Design review of a minibinder against a Triparma heme-binding protein

A helical glycine marked this site on the Triparma heme-binding protein. Having no side chain, it left room for a binder helix to lie close, beside a stretch of leucine, methionine and aromatic residues edged by lysines.

Target sequence: MTLLRSALSAINRITSLQTSKNYPPISIHILSPSGHTLASATQDNCPPLLYPKYALSKAKVAVGLGISSRKFSQKYISTSTSPNPAKISQMNNMAMLGDLACFPGGVVVRNSDNEIIAGIGVSGASGDQDEELASAGALEFTNSHNTPSSFGRPLQNWGQGVGNKNKDSLYP

Starting binder, 65 residues: SEFSGMSESQLLYRLRLFFMFAQNFPPEDFDDADKRFFRELIDALRKYGNPEVDEIEREIDKILS

All structures and outcomes here were computed, with no measured affinity behind them. Each variant was made by substitution in the current lead, initially the starting binder, and judged against it.

Variant 1. S7N+N24D changed a loop serine with no stable target contact and a first-helix asparagine that hydrogen-bonded to target Q90 and rested against M94. Taken alone, this variant was predicted to bind less tightly than the current lead. It could not be placed reliably on the target. A charge beside M94 may have been unwelcome, but neither substitution was tested separately.

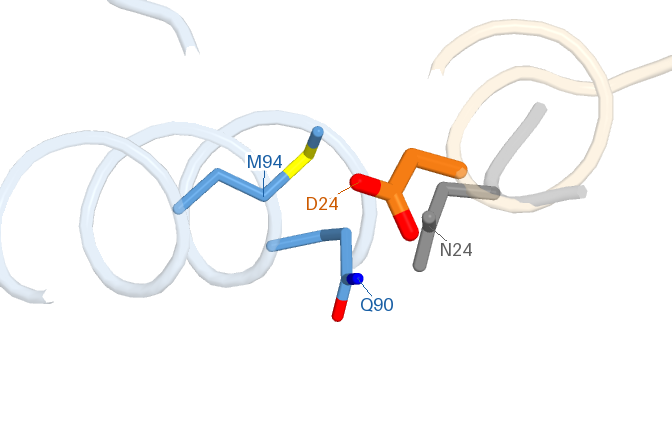
N24D is overlaid on the earlier pose near target Q90 and M94, with the old side chain gray, the new one orange and target residues blue. Each close-up shows one of several predicted models, with close polar atoms joined by dashes; a bond that most other predictions lack is treated as absent in the text.

Variant 2. F21W+F37L altered two binder phenylalanines: F21 in the first helix lay against target F72 and Y76, and F37 in the second against L65. With this pair, affinity was expected to decrease. No dependable binding geometry emerged. Tryptophan may have been too bulky for the space, although F37L could also have contributed.

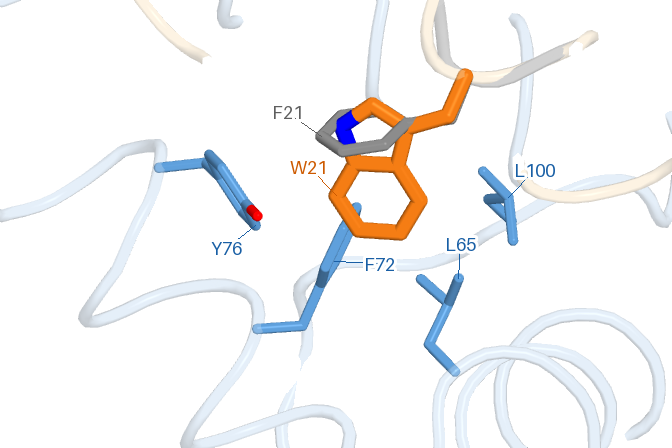
F21W is overlaid on the earlier pose among target L65, F72, Y76 and L100.

Variant 3. S9T+D31Y replaced a first-helix serine that grazed target S34 and a loop aspartate that formed a salt bridge with target K75. For this variant, predicted affinity declined. Its placement was uncertain, but tyrosine cannot supply the negative charge for that bridge, which was a plausible cost.

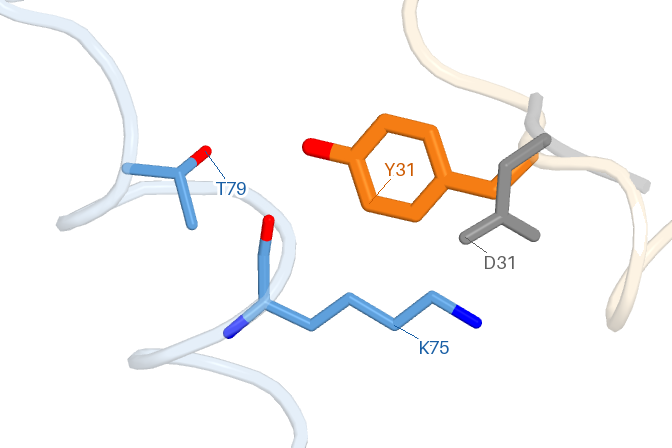
D31Y is overlaid on the earlier pose near target K75 and T79.

Variant 4. R14N shortened a first-helix arginine that hydrogen-bonded to the backbone of target P33 and V63 and lay over G64. It was a predicted loss for binding. The new contacts could not be established. Asparagine can donate hydrogen bonds, but it probably lacked the reach to meet the same backbone oxygens.

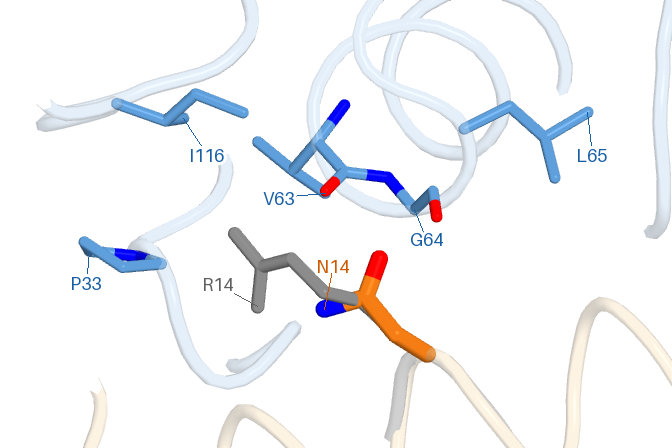
R14N is overlaid on the earlier pose near target P33, V63 and G64.

Variant 5. M20Y+F21Q changed first-helix neighbors, of which M20 touched target M94 and D99, and F21 touched F72 and Y76. The computed verdict was that binding worsened. The model settled on no clear arrangement. A polar amide may have suited the nonpolar patch poorly, or a rigid tyrosine may have fitted less well than flexible methionine.

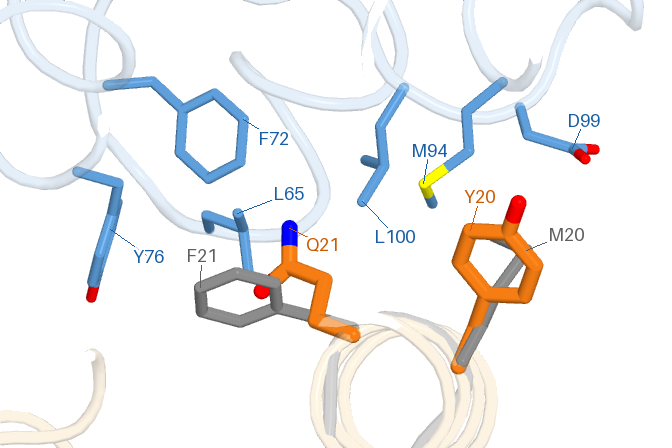
M20Y+F21Q is overlaid on the earlier pose near target F72, Y76, M94 and D99.

Variant 6. Q10E+F21L replaced a first-helix glutamine lying against target P33 and S34, along with the ring that met target F72 and Y76. This variant was predicted to bind more tightly and became the current lead. E10 kept the glutamine's partners, L21 nestled against target L65, F72 and L100, and binder F25 picked up target Y76. The smaller, still nonpolar leucine may have seated the helix better, though its effect was not separated from that of Q10E.

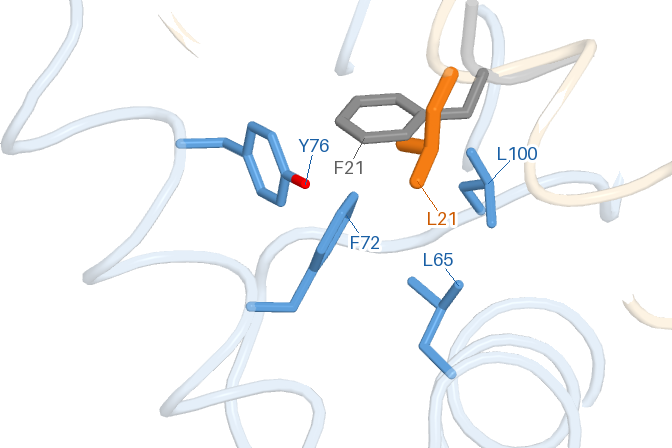
F21L is shown among target L65, F72, Y76 and L100.

Variant 7. R14T put a short, branched residue in place of the arginine that bonded to the backbone of target P33 and V63 and covered G64. With this substitution, affinity was expected to decrease sharply. No trustworthy complex resulted. Like asparagine, threonine was probably too short to reach the target backbone.

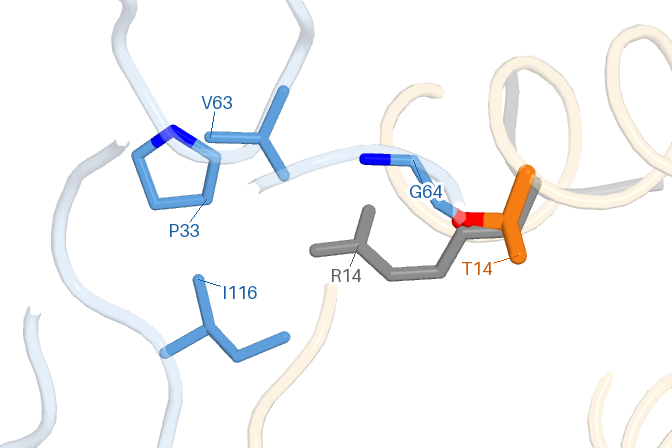
R14T is shown near target P33, V63, G64 and I116.

Variant 8. E28L+F37I changed a loop glutamate without a lasting target contact and the second-helix phenylalanine, which by then only brushed target G64. For this variant, modelled affinity declined. Its position on the target was unresolved, and the sparse original contacts did not explain the loss.

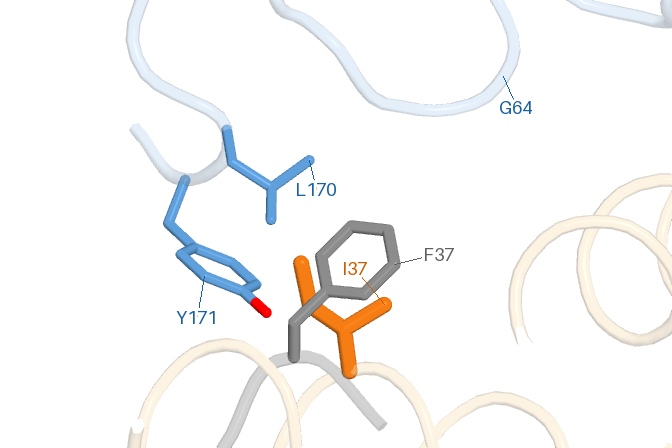
F37I is shown with target G64, L170 and Y171.

Variant 9. L17M+E28N replaced a first-helix leucine seated on target G64 and L100, together with the same loop glutamate. The pair was predicted to be about neutral for binding and was not kept. M17 retained the leucine's contacts and also reached target K60, while N28 found no regular partner. The extra contact apparently brought little net benefit.

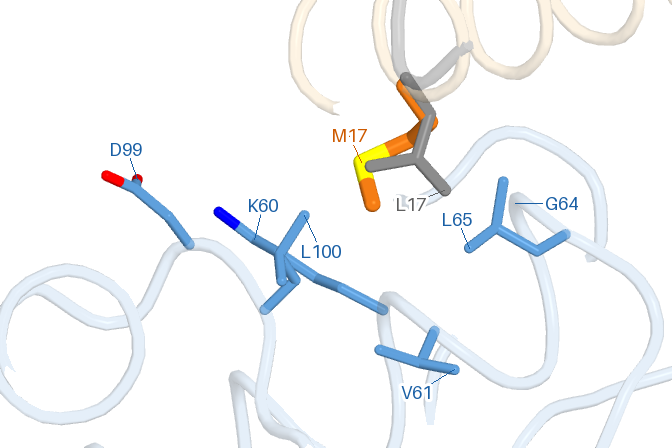
L17M is shown among target K60, G64, L65 and L100.

Variant 10. L17I+F25L changed that leucine over target G64 and L100, and a loop phenylalanine that touched target Y76, K87 and M91. The computed verdict was that binding improved greatly, and this became the current lead. I17 met target K60, G64, L65 and L100. L25 kept Y76 and K87 but not M91 in this model, and binder D29 lost contact with target Y76. Isoleucine branches close to the backbone and may have filled the space over the glycine more snugly, while leucine may have eased the loop's fit. The gain could not be assigned to either alone.

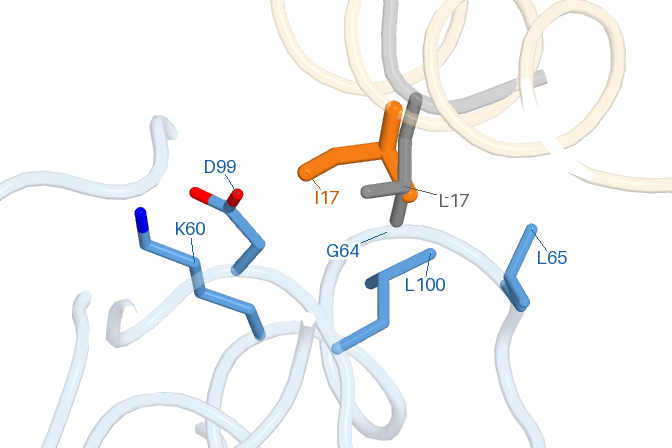
L17I is shown among target K60, G64, L65 and L100.

Variant 11. F37L trimmed the second-helix ring that made only glancing contact with target G64. Taken alone, it was predicted to bind about as tightly as the current lead, which stayed unchanged. L37 had no persistent target contact. Binder R14 traded its backbone hydrogen bond from target P33 to G64, and binder M20 gained target M94. The ring seemed dispensable here, which cast suspicion on F21W in variant 2, although that background was different.

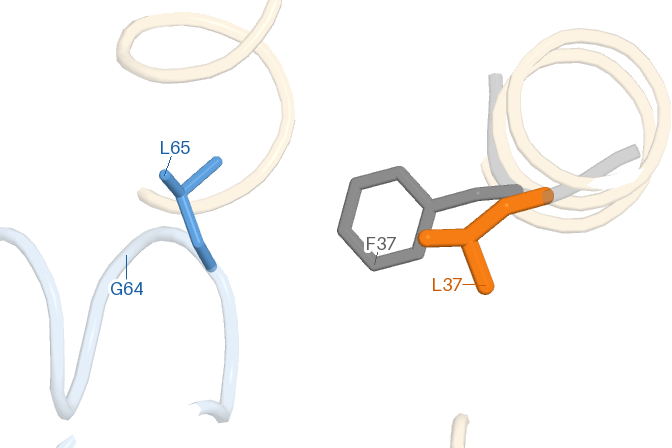
F37L is shown near target G64 and L65.

Variant 12. D31Q exchanged the loop aspartate paired with target K75 for a neutral amide. With this substitution, affinity was expected to decrease. Q31 only skimmed K75, and a renewed contact between binder L25 and target M91 did not compensate. As in variant 3, the likely cost was the salt bridge, this time with no second substitution to cloud the reading.

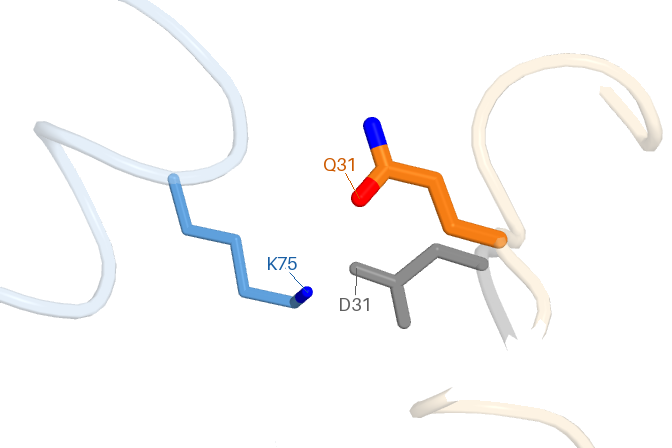
D31Q is shown beside target K75.

Variant 13. Y13F removed the hydroxyl from a first-helix ring lying across target S34, G35, V63 and G64. For this variant, predicted affinity improved, making it the current lead. F13 held those contacts and added target K60, while binder M20 gained target M94. The ring may have settled more closely without a polar group that needed water or a hydrogen-bond partner.

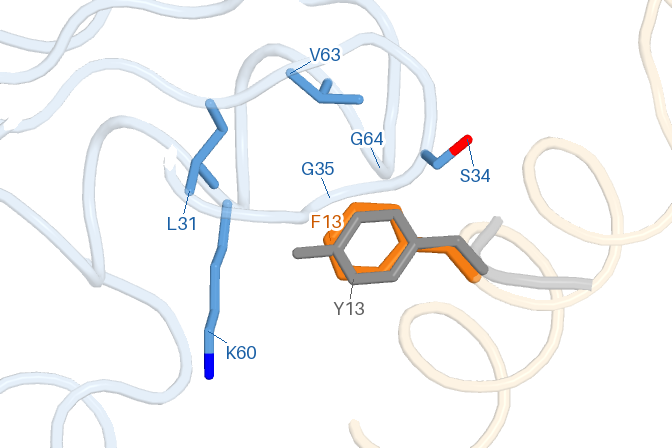
Y13F is shown among target S34, G35, K60, V63 and G64.

Variant 14. R14T+K47P replaced the arginine, then bonded to the backbone of target P33 and resting on G64, and a second-helix lysine with no consistent target contact. The pair was a large predicted loss for binding. No reliable bound structure was obtained. R14T alone had already fared very badly, so any further harm from a helix-breaking proline could not be distinguished.

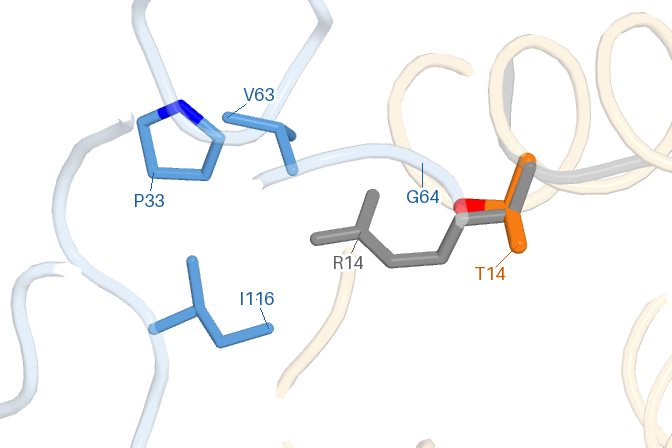
R14T is overlaid on the earlier pose near target P33, V63, G64 and I116.

Variant 15. D29W put a large aromatic residue where a loop aspartate had formed a salt bridge with target K87. The computed verdict was that binding worsened. W29 lay against target Y76, P83 and K87, while binder L25 lost its contact with K87. The added surface probably did not repay the lost charge pair and the disturbed packing nearby.

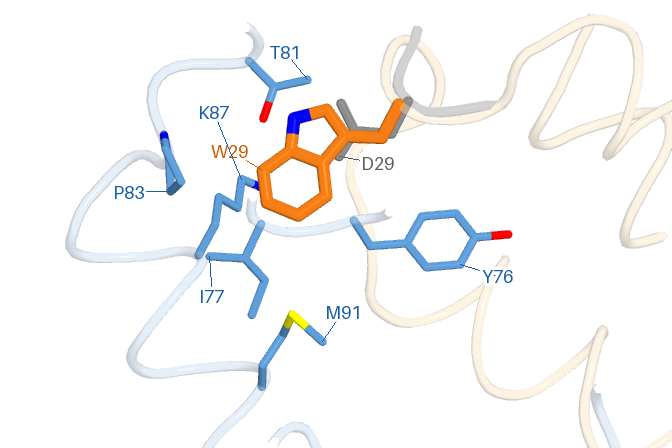
D29W is shown among target Y76, P83, K87 and M91.

Variant 16. E10T+L25A shortened the glutamate touching target P33 and S34 and the loop leucine touching target Y76, K87 and M91. This variant was predicted to bind far less tightly than the current lead. T10 retained only P33, A25 no longer engaged the target consistently, and binder R14 lost its hydrogen bond to the target P33 backbone. Both ends of the interface appeared to loosen, and the share of each substitution was unknown.

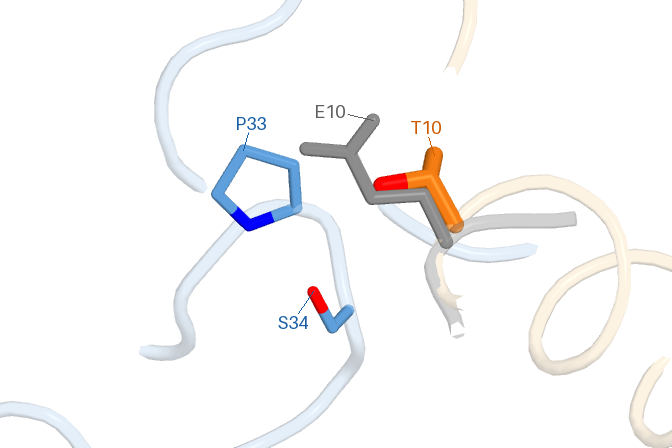
E10T is shown beside target P33 and S34.

The best design overall was variant 13, which carried Q10E+Y13F+L17I+F21L+F25L. It was predicted to bind far better than the starting binder, and its interface was modelled with confidence.

Final sequence: SEFSGMSESELLFRLRIFFMLAQNLPPEDFDDADKRFFRELIDALRKYGNPEVDEIEREIDKILS

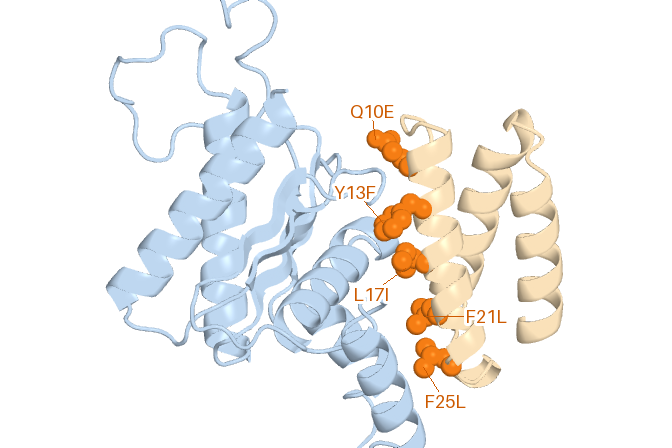
The whole final complex is shown with the target pale blue, the binder pale orange and the side chains that differ from the start as orange spheres.

The predictions favored a nonpolar face on the binder's first helix, with F13 and I17 over target G64, L21 against target L65, F72, Y76 and L100, and M20 beside target M94. They also favored E10 near target P33 and S34, and L25 against target Y76, K87 and M91, although the residues at binder positions 10, 17, 21 and 25 arrived only in pairs. Around this core, they favored a long arginine at position 14 to reach the target backbone, and aspartates at 29 and 31 to pair with target K87 and K75. Binder D34 also engaged target K75 and Y76 but was never varied.

The clearest things to avoid were shortening R14 and replacing either of those loop aspartates with an uncharged residue. On the weaker evidence of paired substitutions, the predictions also disfavored a very bulky or polar residue at 21, tyrosine at 20, an acid at 24, and cutting back the side chains at 10 and 25.